Designing a nanobody against an Amycolatopsis cupin

The target is a cupin from Amycolatopsis, possibly a single domain of it: AAMSVGFARYGKGEKNPWKMTYDEALVITSGTFTVEGPSGSVTARAGEVIYLRSGTEVVYAADEDTELVYVTYPHWLAATESSVEAHRLGDFHEA

The starting binder is a nanobody (VHH), numbered sequentially along its chain: EVQLVESGGGLVRAGGSLRLSCAASLRTSEFSIARFGWFRQDPGKEREFVAAILWSSGFTSYPDSVKGRFTISKDNARNAVYLQMNNLKPEDTAVYYCAVDLSGSGAGGSYAYWGQGTQVTVSS

Predicted complex (target, then binder):
Amino acid sequence: AAMSVGFARYGKGEKNPWKMTYDEALVITSGTFTVEGPSGSVTARAGEVIYLRSGTEVVYAADEDTELVYVTYPHWLAATESSVEAHRLGDFHEA
Amino acid sequence: EVQLVESGGGLVRAGGSLRLSCAASLRTSEFSIARFGWFRQDPGKEREFVAAILWSSGFTSYPDSVKGRFTISKDNARNAVYLQMNNLKPEDTAVYYCAVDLSGSGAGGSYAYWGQGTQVTVSS
């Protein structure tokens, strides 16, 4: 299985709930980003990394305008297609 | 092809209200993963996030600057997203854009598709 790598941008105050079907590292390149989870929240600024394990239900939240790189294993599309979350898929778009 | 068309902008006095509409031409599969946003921009300034809605769940988010005054909503039957703007202030003056992210990834992507914008002017 291959990894996936992509870019994301969030506006200050924007949130995106998601259920992890893959492991994920978020490398914050600009701004301040928080991941809210069942065990609490993790906040990272530029130059810091957040790691998320498969099976976790999270809310991605931008405390400031944020840019980040995400890295997943396995590929987020393949992992999602083989899970109960497959209904959330549409056309695939890679950065 | 993906198209977003805004309408509803105009001139309004401070304290007034406007409702913006965004008609979206997307395939059904694209709506299921769509993250819609409203943004605004004055000449010479950075584009500012104003509101977002996840089409499937209806989940909404806002920055503090507009929270409690602006409401984003959707209409499944009309394939439209709306921005209700109440208690408008002169600093809300901007061109407002509808945008959509169709990446489908959990961490999100970039808003790749944008409308032409609609001018909102709030006079004091």

All structures and binding effects described here are predicted by computation, not measured in a laboratory.

The first variant combines p.Ile33Tyr and p.Arg35Trp in the binder's CDR1 and is a far poorer predicted binder than the start. Ile33 has no lasting target contact, but Arg35 forms a salt bridge with target Glu14, which tryptophan cannot replace. The lost charge or the added bulk could be responsible, though the variant cannot be placed reliably enough to tell.

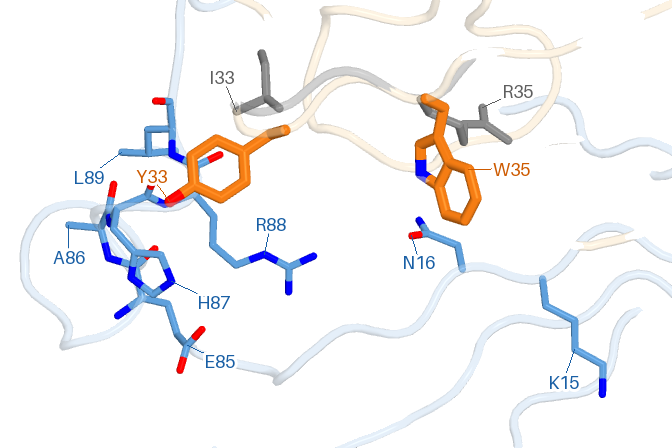
Changes p.Ile33Tyr and p.Arg35Trp overlaid on the earlier pose near target Lys15, Asn16, Arg88 and Leu89, with old side chains gray, new ones orange and target residues blue. Each close-up shows one of several predicted models, with close polar atoms joined by dashes; the description keeps to bonds found in a majority of the models.

In CDR3, p.Ser105Lys leaves predicted binding about the same. Serine rests against target Trp76, while the longer lysine also reaches Tyr22 and Tyr70 and forms a salt bridge with Glu24. Binder Ala107 loses contact with Tyr70, which may offset the gain. The starting design stays in place.

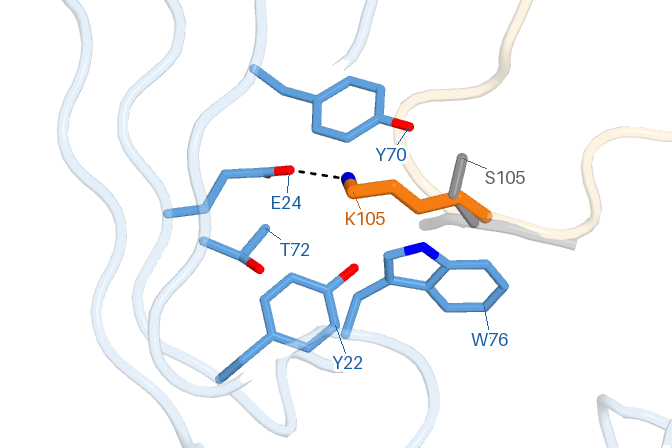
Change p.Ser105Lys with target Tyr22, Glu24, Tyr70 and Trp76.

The CDR1 change p.Ser29Asn makes no appreciable difference to predicted binding and is not kept. Serine has no consistent target contact, and asparagine only brushes target Asp91, Phe92 and Glu94, apparently too lightly to matter.

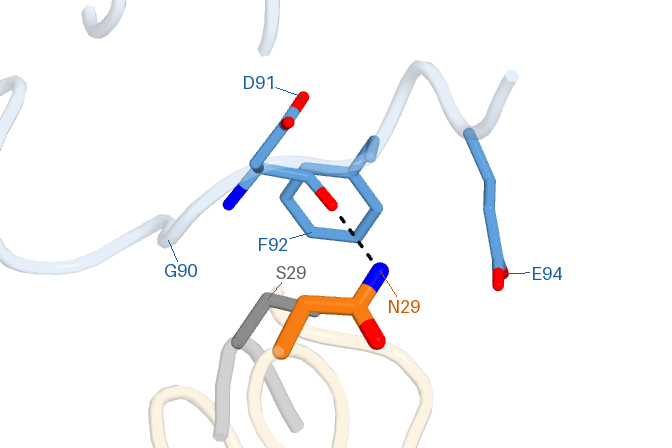
Change p.Ser29Asn with target Asp91, Phe92 and Glu94.

Together, p.Leu102Trp and p.Ser110Asp in CDR3 are predicted to weaken binding. Neither residue at 102 engages the target. Ser110 grazes target Phe7 and Arg9, whereas aspartate grazes only Arg9, without forming a salt bridge. The binder shifts, and its Arg35 leaves target Glu14 for Asn16 and Pro17. Either change could be responsible.

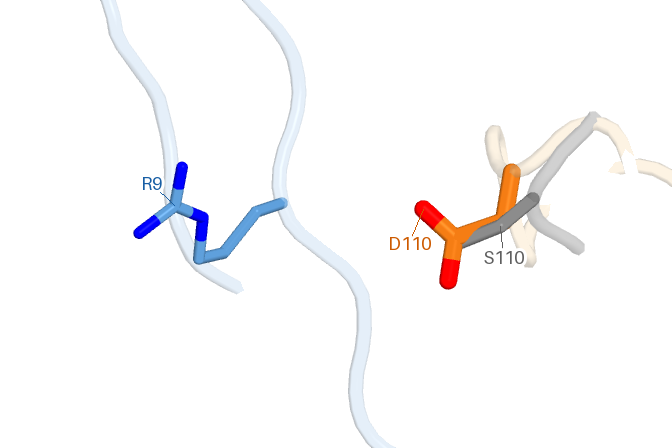
Change p.Ser110Asp beside target Arg9, with the old binder overlaid on the new pose.

With p.Phe59Asp in CDR2, predicted binding is essentially unchanged. The phenylalanine ring lies against target Lys15 and Pro17, while aspartate sits near the like-charged Glu57. The binder moves, and its Arg35 trades the Glu14 salt bridge for contacts with target Asn16 and Pro17, including a hydrogen bond to the Pro17 backbone. These may compensate for the losses. The start remains the best design so far.

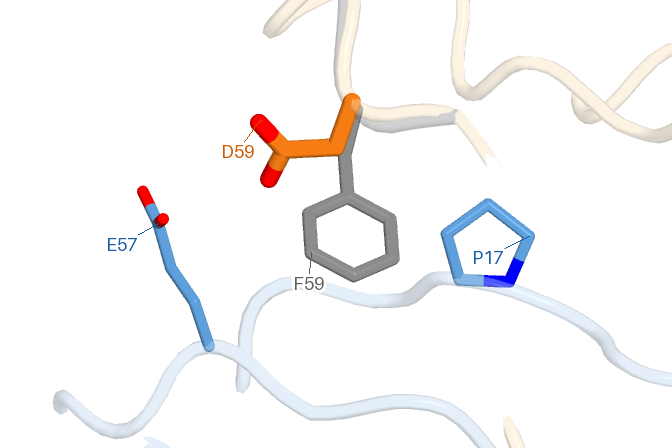
Change p.Phe59Asp with target Pro17 and Glu57, the old binder overlaid on the new pose.

Pairing p.Gly106Lys with p.Gly109Gln in CDR3 gives a much poorer predicted binder. Both glycines form hydrogen bonds through their backbones, Gly106 to target Asn16 and Tyr22, and Gly109 to the backbone of Arg9. The variant has no dependable binding arrangement. Glycine allows close approach and unusual backbone angles, so side chains may disrupt the loop's fit at either position.

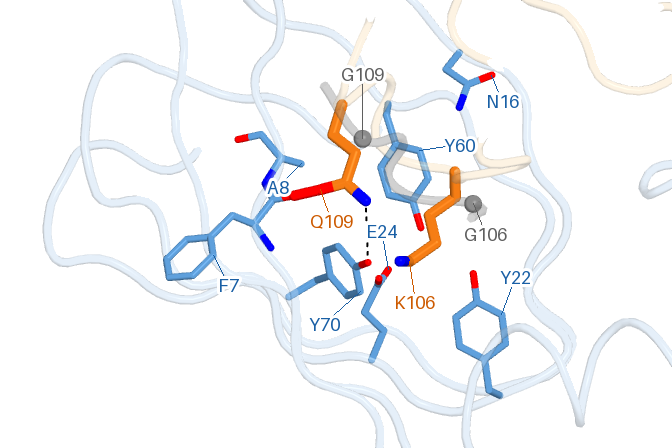
Changes p.Gly106Lys and p.Gly109Gln with target Phe7, Ala8, Asn16 and Tyr22.

A variant carrying p.Gly104Trp and p.Gly106Glu is predicted to weaken binding sharply. Gly104 lightly touches target Trp18 and Trp76, close to where Gly106 makes its hydrogen bonds. Crowding of CDR3 is plausible, but the variant's position is too uncertain to assign new contacts.

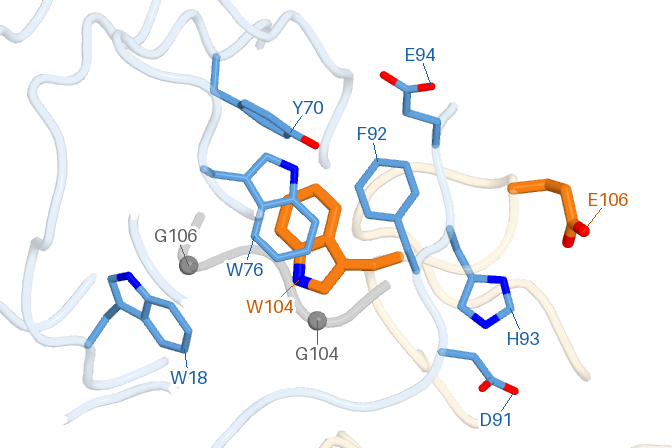
Changes p.Gly104Trp and p.Gly106Glu overlaid on the earlier pose near target Trp18, Tyr70 and Trp76.

Combining p.Phe59Leu and p.Gly106Phe produces a far poorer predicted binder, with no trustworthy placement on the target. Since the binder tolerates aspartate in place of the ring at 59, suspicion falls mainly on the bulky residue at 106, although this variant does not separate the two.

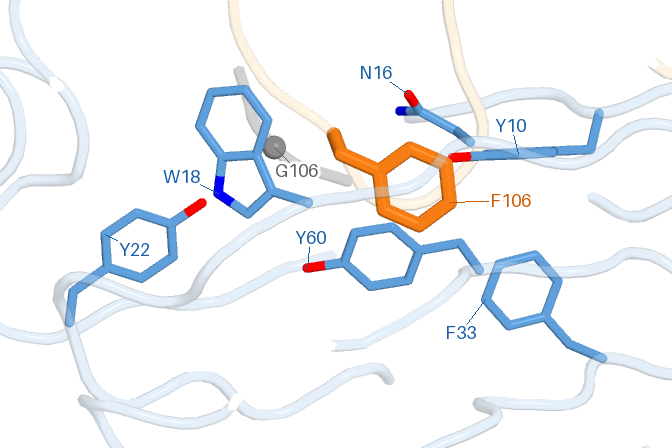
Change p.Gly106Phe overlaid on the earlier pose among target Tyr10, Asn16, Trp18, Tyr22 and Tyr60.

On its own, p.Ser110Tyr is predicted to strengthen binding. Like serine, the tyrosine only skims Phe7 and Arg9 on a target strand, so the contacts do not explain the gain. An aromatic ring could cover those side chains more fully or steady CDR3. This variant becomes the best design so far, and Tyr110 is carried forward.

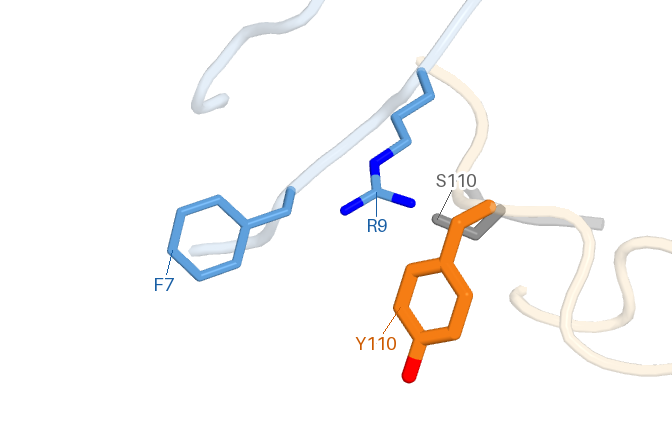
Change p.Ser110Tyr with target Phe7 and Arg9.

Adding p.Ser32His and p.Gly106Glu to that design makes it a much poorer predicted binder. In CDR1, Ser32 hydrogen bonds to the backbone of target Gly90, while histidine rests on Gly90 and bonds to the backbone of Asp91. Glu106 keeps the backbone bond to target Asn16, presses against Trp18, Tyr22 and Trp76, and hydrogen bonds to Tyr22 and Tyr60. However, it also lies near target Glu24. Enclosing a negative charge beside another may cost more than the added contacts return, though His32 could also contribute.

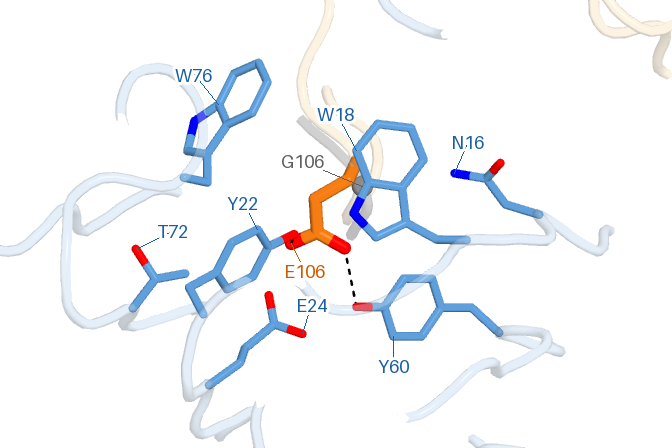
Change p.Gly106Glu with target Asn16, Trp18, Tyr22, Glu24, Tyr60 and Trp76.

The CDR3 pair p.Ser103Arg and p.Gly106Glu is predicted to weaken binding greatly. Ser103 has only a glancing contact with target Trp76, and Gly106 bonds to Asn16. No reliable complex emerges for the variant. Glycine at 106 has now been exchanged for positive, negative and aromatic residues with similar results, which suggests a limit on size rather than on charge alone.

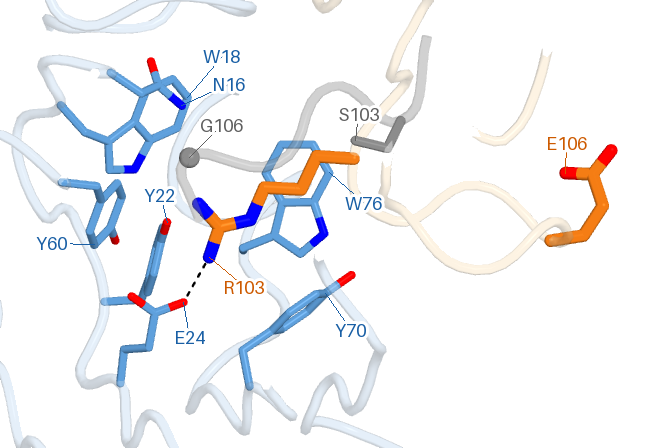
Changes p.Ser103Arg and p.Gly106Glu with target Asn16, Trp18, Glu24 and Trp76.

With p.Arg35Lys and p.Ser105Lys, the design is a better predicted binder. Lys35 preserves the salt bridge to target Glu14, lies against that residue, and hydrogen bonds to the backbone of Lys15 where arginine bonded to that of Arg9. Lys105 gives up serine's hydrogen bond to target Tyr70 but keeps contact with Tyr70 and Trp76, adding Tyr22 and the Glu24 salt bridge. Lys105 alone made no difference in the starting design, so Lys35 or the combination may account for the gain. Both join Tyr110 in the best design so far.

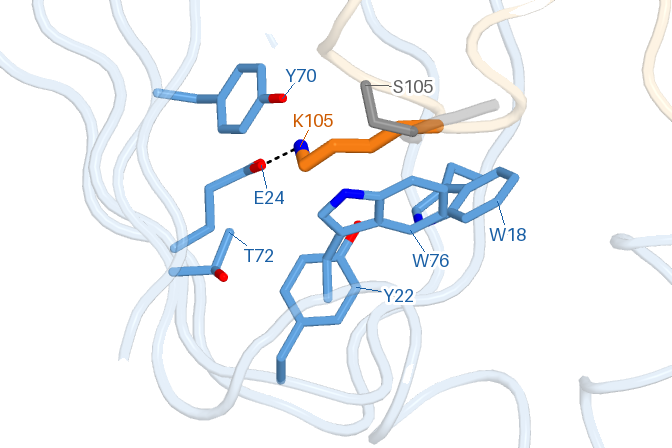
Change p.Ser105Lys with target Tyr22, Glu24, Tyr70 and Trp76.

Introducing p.Phe59Met and p.Gly108Ser results in a far poorer predicted binder. Methionine keeps the ring's contact with target Pro17 but exchanges Lys15 for Trp18 and Glu57. Gly108 grazes target Phe7, Ala8 and Tyr70, while serine grazes Ala8, Arg9 and Tyr10. The binder shifts, and its Lys35 loses its hold on target Glu14 and Lys15. That may contribute, but p.Phe59Asp lost the Glu14 salt bridge without penalty, so it is probably not the whole explanation.

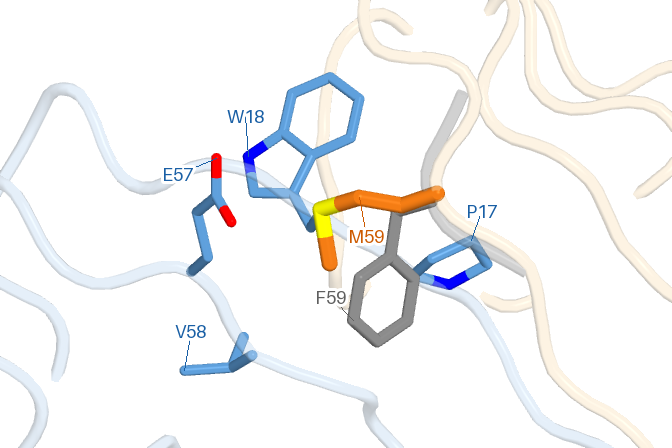
Change p.Phe59Met with target Pro17, Trp18 and Glu57, the old binder overlaid on the new pose.

The single change p.Gly108Arg is predicted to weaken binding. Arginine replaces glycine's faint contacts with a backbone hydrogen bond to target Tyr10 and contact with Asn16, while binder Lys105 loses its salt bridge to Glu24. Alongside the serine variant, this suggests that the loop fits best without a side chain at 108.

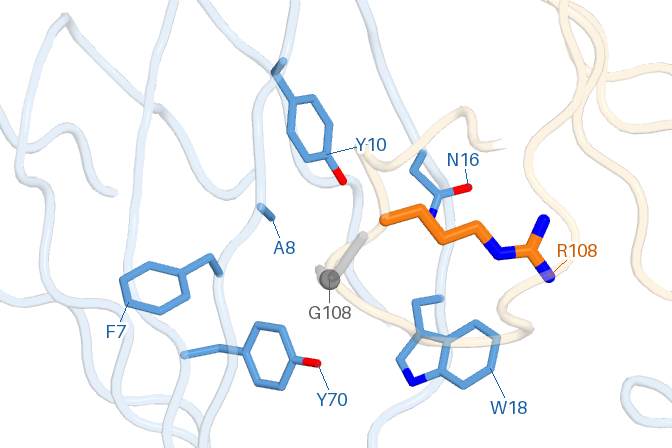
Change p.Gly108Arg with target Phe7, Ala8, Tyr10, Asn16 and Tyr70.

Predicted binding holds about level with p.Ser32Leu and p.Lys105His, and neither is kept. Leucine settles against target Gly90, which serine only brushes. Histidine retains target Tyr70 and Trp76 but loses Tyr22 and the Glu24 salt bridge. Binder Ala107 regains contact with Tyr70 and takes over a backbone hydrogen bond to target Tyr10 from Gly106. The salt bridge therefore appears dispensable.

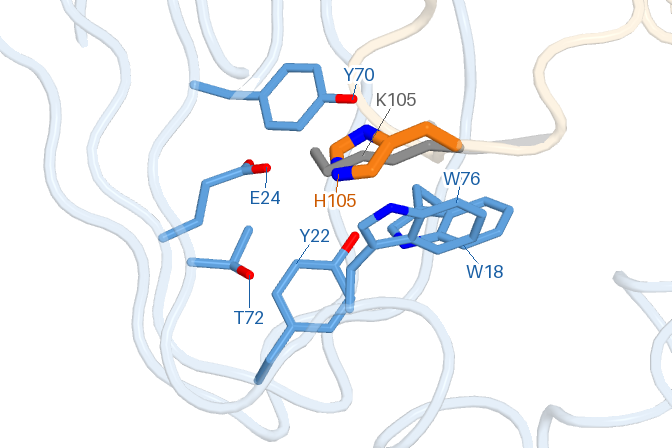
Change p.Lys105His with target Tyr22, Glu24, Tyr70 and Trp76.

The variant with p.Ile33Arg and p.Lys105Pro is a poorer predicted binder. In the best design so far, Ile33 makes a hydrophobic contact with Leu89 in a target helix. Arginine gives this up and only skims the positively charged Arg88. Proline keeps the same target partners as histidine, Tyr70 and Trp76, so the lost Leu89 contact or proline's constraint on the backbone is a likelier cause than the missing Glu24 salt bridge.

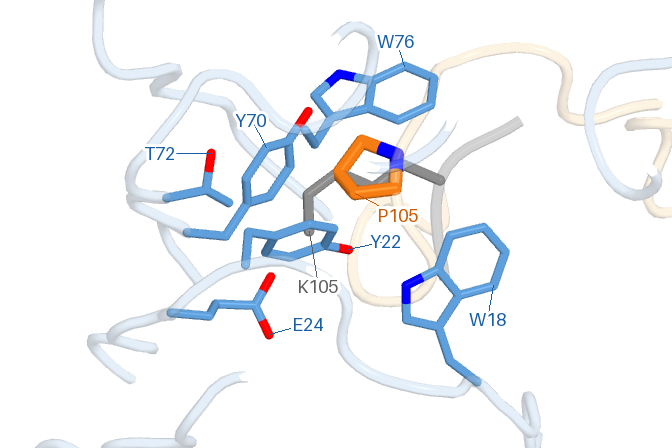
Change p.Lys105Pro with target Tyr22, Glu24, Tyr70 and Trp76.

Together, p.Asp101Asn and p.Ala107Ile in CDR3 are predicted to strengthen binding, and both are kept. Neither residue at 101 holds a target contact. Ala107 touches only target Tyr60, whereas isoleucine fills a hydrophobic pocket formed by Tyr10, Leu26, Phe33, Tyr60, Leu68 and Tyr70, and its backbone takes over the bond to Tyr10 from Gly106. The gain comes despite Lys105 losing its Glu24 salt bridge. Filling the pocket is the natural explanation, but an indirect effect of Asn101 cannot be excluded.

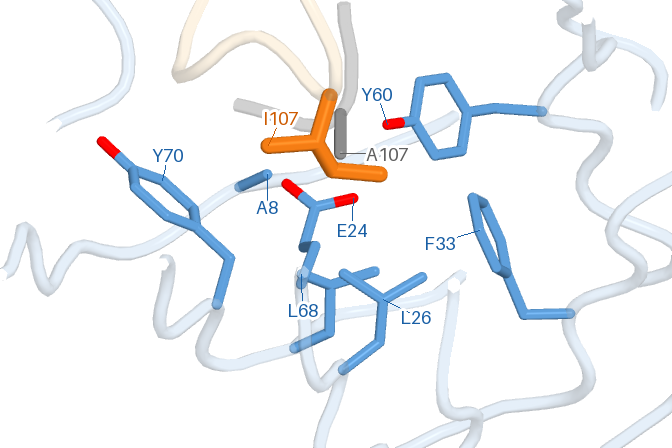
Change p.Ala107Ile with target Leu26, Phe33, Tyr60, Leu68 and Tyr70.

This variant is the best overall, with a confidently modelled interface, and is a far better predicted binder than the start. It carries p.Arg35Lys, p.Asp101Asn, p.Ser105Lys, p.Ala107Ile and p.Ser110Tyr.

Its sequence is: EVQLVESGGGLVRAGGSLRLSCAASLRTSEFSIAKFGWFRQDPGKEREFVAAILWSSGFTSYPDSVKGRFTISKDNARNAVYLQMNNLKPEDTAVYYCAVNLSGKGIGGYYAYWGQGTQVTVSS

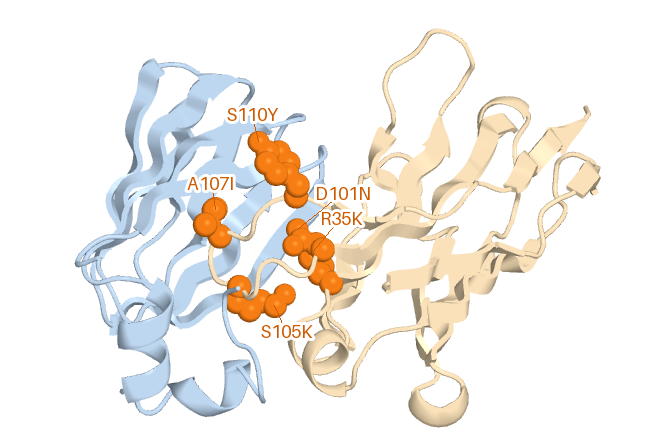
The whole final complex, with the target pale blue, the binder pale orange and side chains that differ from the start as orange spheres.

For this target, the predictions favor a CDR3 that sets a branched hydrophobic residue at 107 into the pocket between the target's strands, surrounded by glycines. Binder Gly106 and Gly109 make backbone hydrogen bonds to target Asn16 and Arg9, and Gly108 appears best left alone. Tyrosine is favored at 110, where it lies against target Phe7 and Arg9 in the final model. Position 105 accepts serine, lysine or histidine.

Target Glu14 provides another anchor, met by a positive residue at binder position 35, lysine in the best design, and by a hydrogen bond from Tyr111. Binder Phe49, Leu54, Phe59 and Ser61 cover the surrounding stretch from target Gly11 to Pro17, and hydrophobic Ile33 suits target Leu89 and Phe92.

The predictions argue against side chains at 106 and 108, especially an acidic one near target Glu24, and against trading the positive charge at 35 for a bulky ring. Substitutions at 59 deserve care, since aspartate and methionine both accompany a shifted binder. Most of these cautions come from paired changes, so the role of each individual residue remains an inference.